# Fitting a nanobody to a phage tail protein

The target is a phage tail protein from Bacillaceae.

Target sequence: MIEGRKYLHNTTSFLIYNAGDTQVDPRHMPLRITFTGASENLKIKNKTTKEEWIYTGTTTDTDIIVIDQVRSTKNSLSIVRDTNKELITLNSGFNDFEITGATGAFSISFDFRFYYL

Starting nanobody: EVQLVESGGGLVQPGGSLRLSCTTSTSISRLLAVGWYRQAPGKQRELVASILYDGRTIYADSMKGRFTISRDNARNTVFLEMNNLTTEDTAVYYCNAMKLISRAEVYDYWGQGTQVTVSS

Co-folded model of the target and the binder:
């Protein structure tokens, strides 16, 4: 088993590569997505799996959104009630991502592990 | 440790074509993917196209049919053919490479960009 690395992006579309043999499923595996930046109706979409996470609120350029497995927070306070409550998984191989709703400069990072059977 | 050099940008009229080249310092066969992103003035950087290690290609929805990505492994070069250009395609185009550095790390490498300007 080889541990994964933080994957950092500041683009509205990007690729996330899961080198492992196993889908990363946040219901029972570590997966943390961190977003910083100003936004309105932020959407994080894995186009490969067609899953999308949507937050109906707003963020300032210093707010921090963390999606840690099944929990969603803004500045450490739960925001699950203002989300569509969908979970993002990562298929083995390439995952094609799209971000909408950012209103300025932002960053997004993915922290997960590669699992080999 | 991957160096990327873009070329082929320039000024072109609407309806015109350009071919961008990205030469890599590492064999393309050792890279997970090589692709193109662009950033227009006042806009955020976005994926345009990527060619994956197994030869599959990914295009942003808006570029499908007008842009073609290809590679020449012998010359360590990835190409972006851009046809039927409009002023909306004006941007700095960046080459990006993804590399599995260790059993647990994927790194992105970026070129310095090449300007494409579409204007009459």
């Amino acid at each position: 088993m080889i541990e994964g690395r933080k994957y950092l992006h500041n683009t509205t579309s990007f690729l996330i590569y899961n080198a492992g043999d196993t889908q990363v499923d946040p219901r029972h595996m570590p997966l943390r997505i961190t977003f910083t930046g100003a936004s309105e109706n932020l959407k994080i979409k894995n186009k490969t799996t067609k899953e999308e996470w949507i937050y109906t609120g707003t963020t300032t350029d210093t707010d921090i959104i963390v999606i840690d497995q099944v929990r969603s927070t803004k500045n450490s306070l739960s925001i699950v009630r203002d989300t569509n409550k969908e979970l993002i998984t990562l298929n083995s191989g390439f995952n094609d991502f799209e971000i909408t709703g950012a209103t300025g400069a932002f960053s997004i990072s993915f922290d997960f592990r590669f699992y080999y059977l | 440790e991957v160096q990327l050099v873009e070329s082929g940008g320039g000024l072109v009229q609407p309806g015109g074509s350009l071919r961008l080249s990205c030469t890599t310092s590492t064999s393309i066969s050792r890279l997970l993917a090589v692709g193109w992103y662009r950033q227009a003035p006042g806009k955020q950087r976005e994926l345009v196209a990527s060619i994956l290690y197994d030869g599959r290609t990914i295009y942003a929805d808006s570029m499908k049919g007008r842009f073609t990505i290809s590679r020449d492994n012998a010359r360590n070069t990835v190409f972006l053919e851009m046809n039927n250009l409009t002023t909306e395609d004006t941007a700095v185009y960046y080459c990006n490479a993804m590399k599995l550095i260790s059993r647990a790390e994927v790194y992105d490498y970026w070129g310095q960009g090449t300007q494409v300007t579409v204007s009459s």

Every structure and outcome here is a model's prediction, and none has been measured in an experiment.

## The three CDR loops

Trial 1: What do R103S and E105D do in the binder's CDR3 (numbering each chain sequentially)?

Prediction: The pair ranks worse, so the starting nanobody remains the working design. R103 originally touches target I2 and hydrogen-bonds through its backbone to target Y116, while E105 forms a salt bridge with target R5. Shorter side chains may fall short of I2 and R5, but the variant cannot be placed reliably.

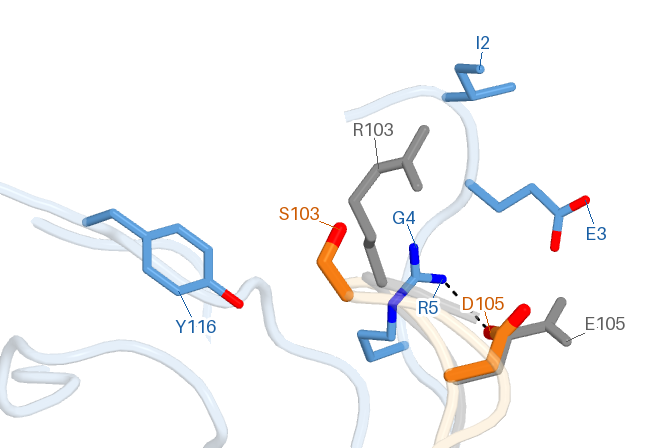
R103S and E105D near target I2, R5 and Y116, with old side chains gray, new ones orange and target residues blue. These views use one predicted model apiece and draw its polar contacts as dashes; the text goes by what most predictions agree on, which may be fewer bonds.

Trial 2: How about L52R in CDR2 with M98Q in CDR3?

Prediction: Together they are harmful. Both original residues rest against target F94, and M98 also meets target L15. The variant's position is uncertain, though polar replacements plausibly suit this greasy patch poorly.

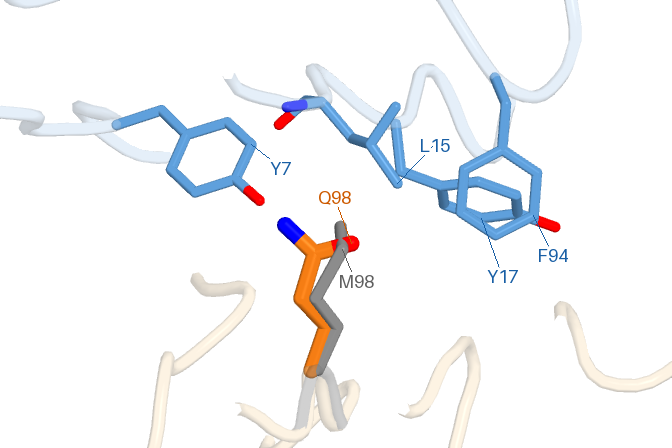
M98Q overlaid on the working design's pose, near target L15, Y17 and F94.

Trial 3: What happens with L32I in CDR1 and D108Q in CDR3?

Prediction: This variant ranks better and becomes the working design. I32 keeps leucine's contact with target Y17 and adds target F94. Where D108 only grazed target H9, the longer Q108 hydrogen-bonds to it. Binder Y53 also gains contact with Y17. Either substitution could account for the improvement.

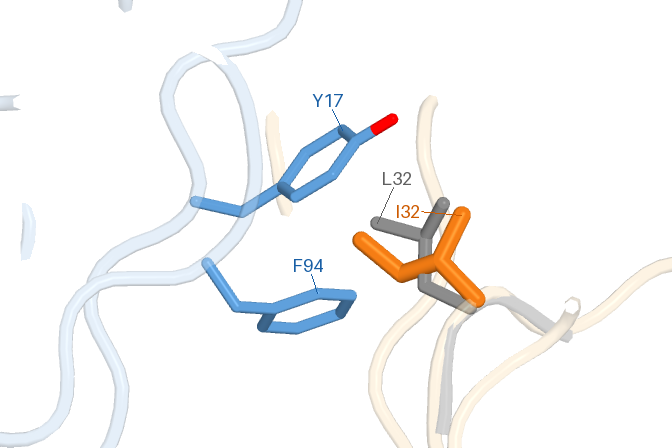
L32I beside target Y17 and F94.

Trial 4: Can CDR3 trade charges for hydrophobic groups, with R103L and E105M?

Prediction: The trade ranks worse. L103 still touches target Y116 but loses the backbone hydrogen bond to it. M105 gives up glutamate's contact with target R5 and merely brushes target F114, so the hydrophobic groups seem to offer little in return.

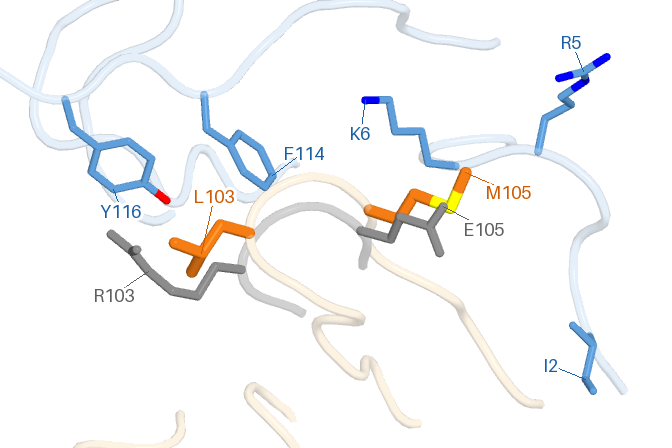
R103L and E105M near target R5, F114 and Y116.

Trial 5: What follows from R56S in CDR2 and V106W in CDR3?

Prediction: The pair is helpful, and both substitutions carry forward. V106 lay against target Y7 and Y17. The larger W106 spans target K6, I16 and Y17 and hydrogen-bonds to the Y17 backbone, although binder L100 loses target A19. Position 56 has no lasting contact before or after, making tryptophan the likelier cause, though it is not tested alone.

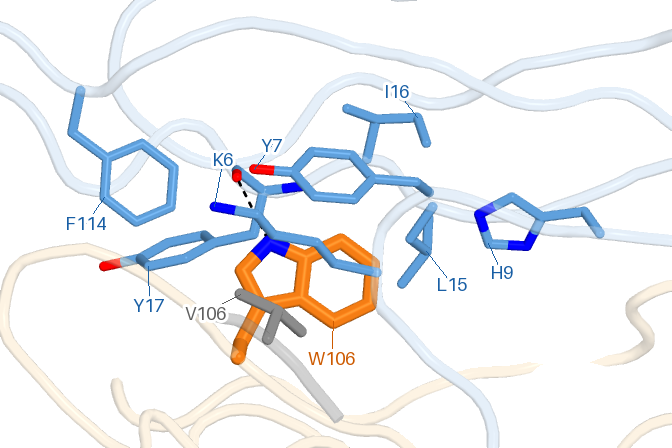
V106W among target K6, Y7, I16 and Y17.

## CDR2 and the surface around target Y17

Trial 6: How does the working design respond to L52R and W106Q?

Prediction: It ranks worse. R52 keeps target F94, adds target L15 and forms a salt bridge with target D96. Q106, however, touches only target Y7, and binder R45 and L47 lose their backbone hydrogen bonds to target T12 and S13. The new salt bridge apparently cannot repay these losses.

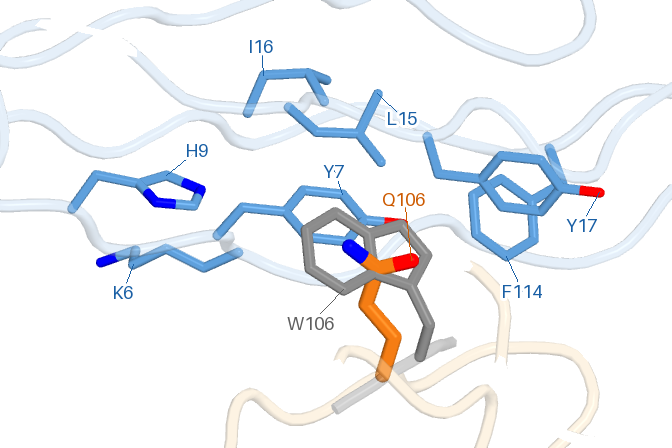
W106Q near target Y7, I16 and Y17.

Trial 7: What if W106Q comes with I58Y in CDR2?

Prediction: The combination is very harmful. In the working design, I58 sits against target L15 and W106 covers target I16 and Y17. Tyrosine might crowd the first site while glutamine underfills the second, but no dependable pose emerges to check this.

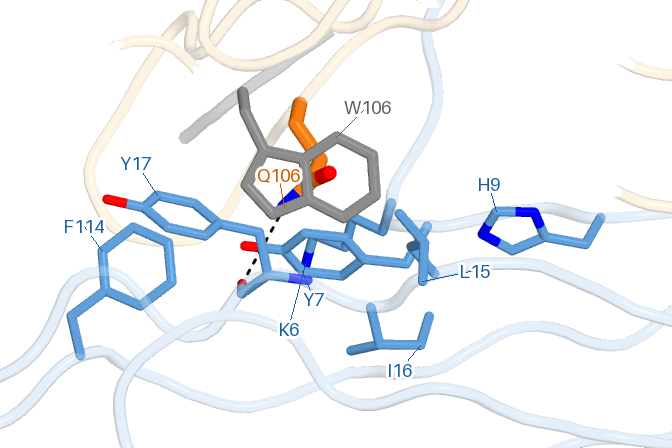
W106Q with target L15, I16 and Y17.

Trial 8: And W106Q alongside its neighbor, E105D?

Prediction: This ranks far worse. D105 gains a salt bridge with target K6, and Q106 preserves the hydrogen bond to the target Y17 backbone. Yet position 106 loses target K6 and I16, and binder R103 loses its bond to target Y116. This suggests that tryptophan's broad ring matters beyond its ability to donate a hydrogen bond.

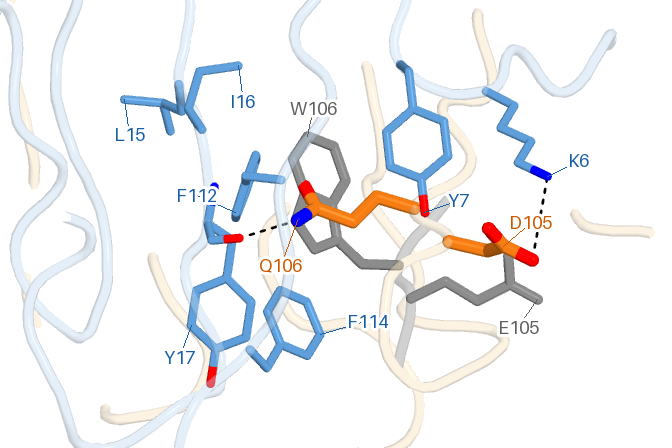
W106Q and E105D near target K6, I16 and Y17.

Trial 9: How do L52F and W106Q fare together?

Prediction: They rank far worse. Phenylalanine could in principle stack on target F94, where L52 sits, but the variant has no trustworthy placement. Its effect cannot be separated from that of removing the tryptophan beside target Y17.

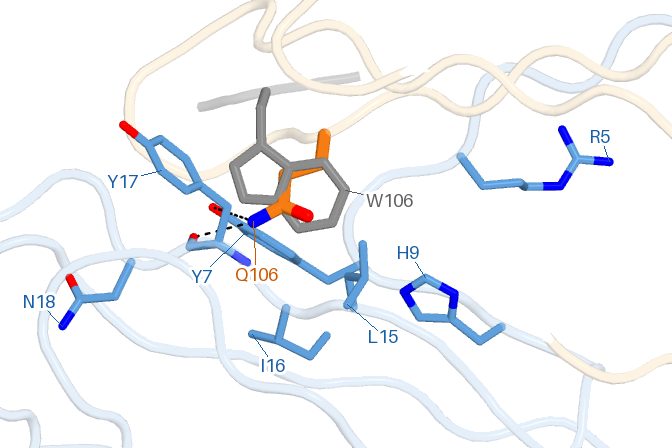
W106Q beside target Y7, H9, I16 and Y17.

## The patch at target L15 and F94

Trial 10: What comes of I32R in CDR1 and I58L in CDR2?

Prediction: The pair is strongly harmful. R32 still meets target Y17 and F94, and L58 still meets target L15, so the contacts do not explain the drop. One possibility is the cost of partly shielding arginine's charge from water.

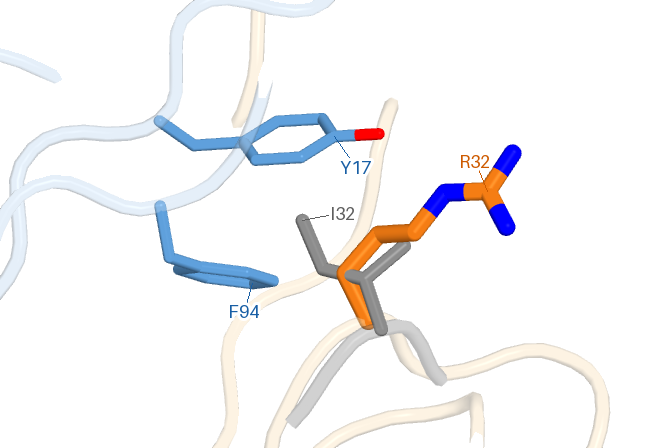
I32R next to target Y17 and F94.

Trial 11: Where do L52M and M98Q leave the design?

Prediction: It ranks far worse. M52 retains target F94, but Q98 exchanges methionine's packing against target L15 and F94 for a hydrogen bond to the L15 backbone. Binder L47 and I58 lose L15 as well. Nonpolar coverage here seems more valuable than the added bond.

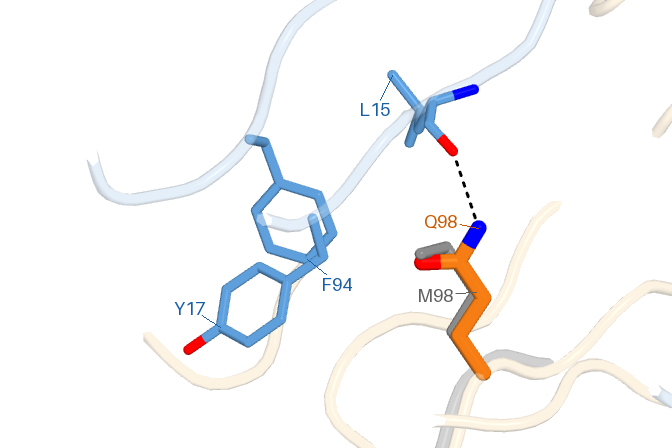
M98Q near target L15, Y17 and F94.

## Along CDR3 and CDR2

Trial 12: What does Y107Q in CDR3 do on its own?

Prediction: The substitution is helpful and joins the working design. Y107 only skimmed target G4, Q107 has no consistent partner, and binder W106 loses contact with target K6. These changes do not explain the gain, though glutamine may suit a position that has little to pack against on the target.

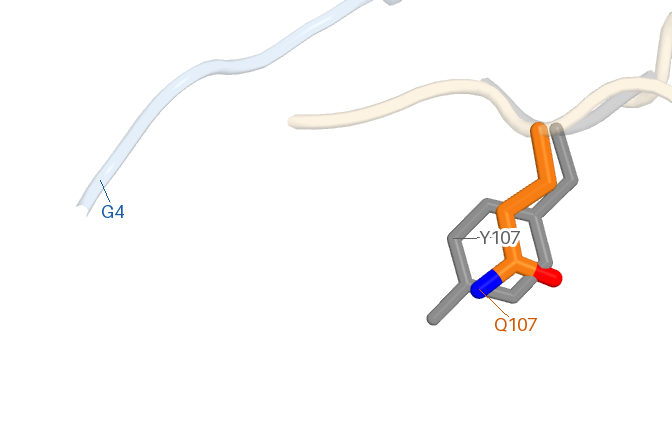
Y107Q near target G4.

Trial 13: What if Y53S and W106Q replace aromatic rings in CDR2 and CDR3?

Prediction: The result ranks far worse. S53 no longer reaches target F94. W106, which now contacts target Y7, I16, Y17 and F114, gives way to a glutamine touching only Y7. Binder R103 also loses its bond to target Y116. New contacts from binder L100 and A104 apparently fail to compensate.

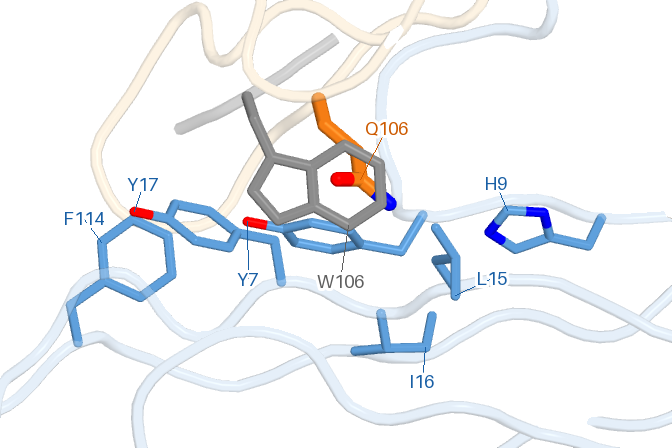
W106Q among target Y7, I16, Y17 and F114.

Trial 14: How does L52I perform with E105W?

Prediction: The two are harmful together. I52 keeps target F94, and W105 leans on target R5, whereas E105 now only grazes target Y7 and F114. The contacts give no clear reason for the decline.

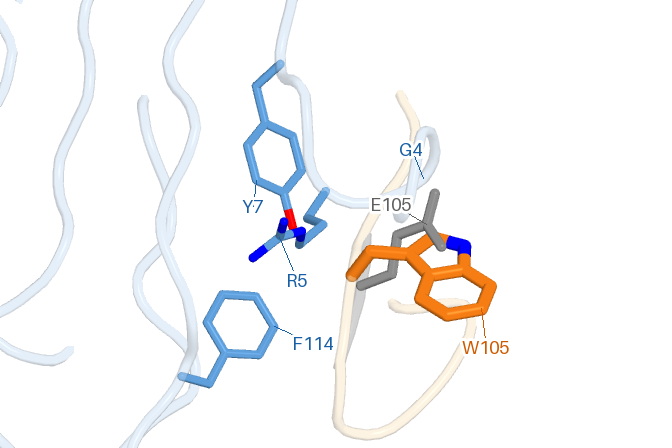
E105W near target R5, Y7 and F114.

Trial 15: What about replacing two leucines, with L52Q and L100R?

Prediction: That ranks far worse. L100 had only glancing contacts, while R100 hydrogen-bonds to target Y116. Q52 stays on target F94 and binder Y37 gains target F14, but binder I58 loses target L15. A polar group at the hydrophobic patch may cost more than the additions return.

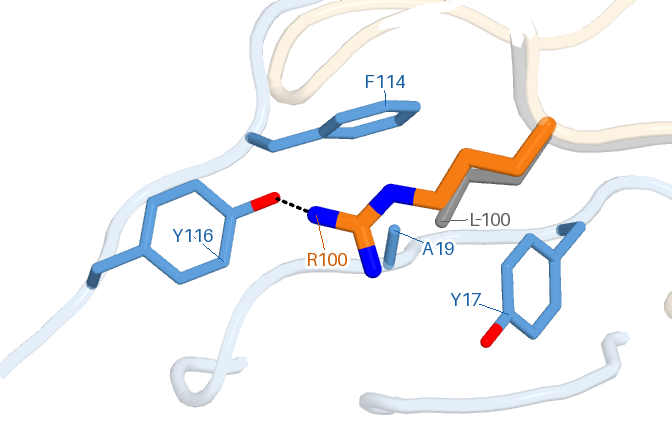
L100R near target Y17, A19, F114 and Y116.

Trial 16: What is the effect of A104R and E105Q in CDR3?

Prediction: They are harmful. Despite its length, R104 only skims the target, much as alanine did, while Q105 gains contact with target R5. Making the loop more positive near target R5 and K6 may be unfavorable.

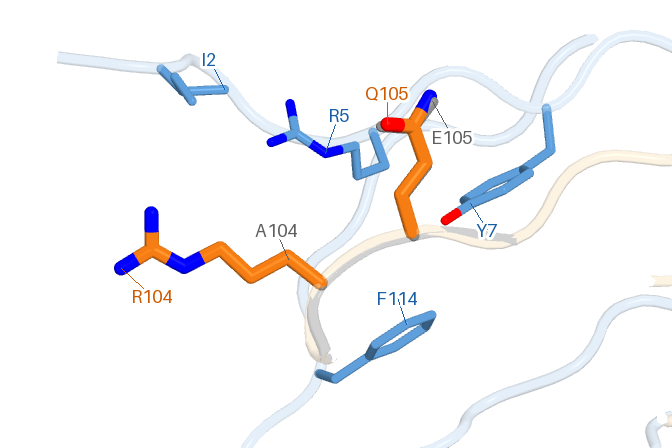
A104R and E105Q near target I2, R5, Y7 and F114.

Trial 17: How does CDR3 take L100E with A104V?

Prediction: The variant ranks far worse. L100 lightly touches target Y17, A19 and F114, and A104 does the same at target K6, Y7 and F114. Charge or branching might disturb the loop beside these rings, but the variant's pose is too uncertain to tell.

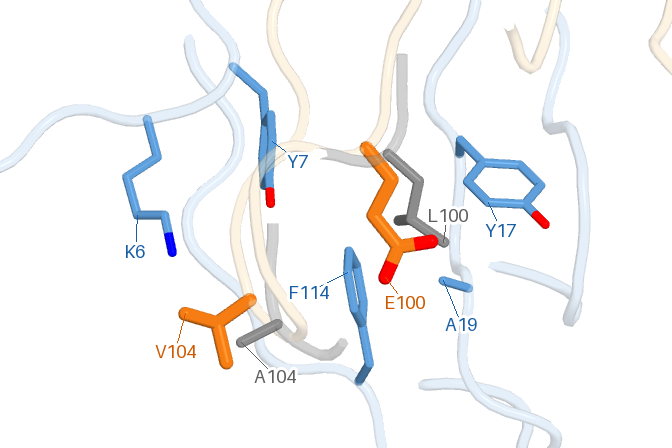
L100E and A104V overlaid on the working design's pose, near target Y7, Y17 and F114.

Trial 18: What does S50L alone do in CDR2?

Prediction: It is very harmful. S50 sits just within reach of target L15, and with leucine there the model finds no convincing arrangement of the complex. The site may lack room for a larger side chain, even one that matches its hydrophobic neighbor.

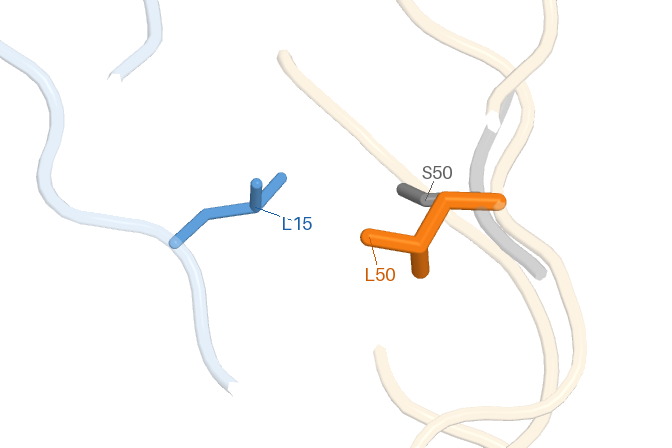
S50L beside target L15.

Trial 19: What happens when R103G removes a CDR3 side chain?

Prediction: The design ranks far worse. G103 keeps the backbone hydrogen bond to target Y116 but loses the packing against it. Binder W106 gains target H9 and loses target F114, and binder L47 loses target L15. Arginine's side chain probably helps seat the loop, which glycine may also make too flexible.

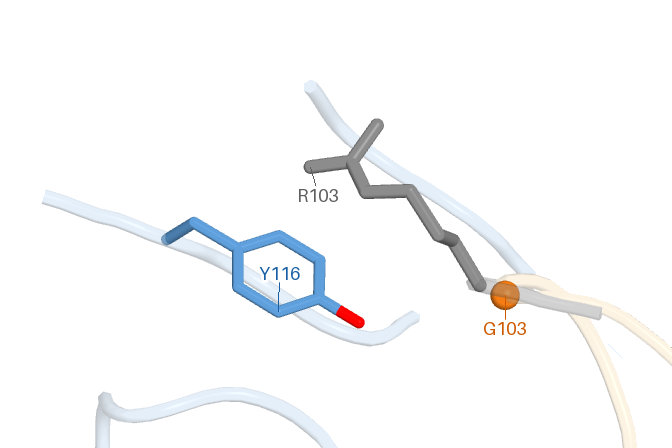
R103G beside target Y116.

## The whole interface

The best design carries L32I, R56S, V106W, Y107Q and D108Q, and it ranks far better than the start, with a confidently predicted interface.

Final sequence: EVQLVESGGGLVQPGGSLRLSCTTSTSISRLIAVGWYRQAPGKQRELVASILYDGSTIYADSMKGRFTISRDNARNTVFLEMNNLTTEDTAVYYCNAMKLISRAEWQQYWGQGTQVTVSS

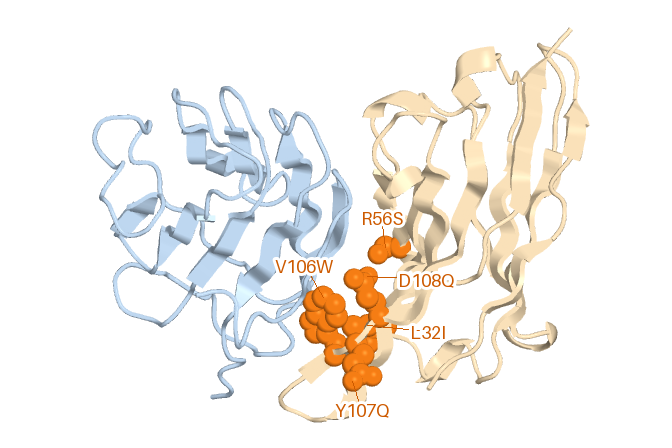
The final complex, with the target pale blue, the binder pale orange and side chains that differ from the start as orange spheres.

The predictions favor hydrophobic coverage of target L15, Y17 and F94, supplied by binder I32, A33, L47, L52, Y53, I58 and M98. In CDR3 they favor tryptophan at 106, which lies across target Y7, I16, Y17 and F114 and bonds to the Y17 backbone. They also favor arginine at 103 against target Y116, glutamine over tyrosine at 107, and possibly a polar side chain at 108 long enough to reach target H9.

The framework contributes too, though no trial varies it. Binder Y37, Q44, R45, L47 and W110 hold the stretch from target T11 to S13, and binder D61 pairs with target K47.

The predictions argue against leucine at binder position 50 and glycine at 103. Paired substitutions also caution against glutamine at 106, polar replacements at 32, 52 and 98, and changes to E105. Against this target, a new salt bridge or hydrogen bond is not expected to make up for lost hydrophobic packing.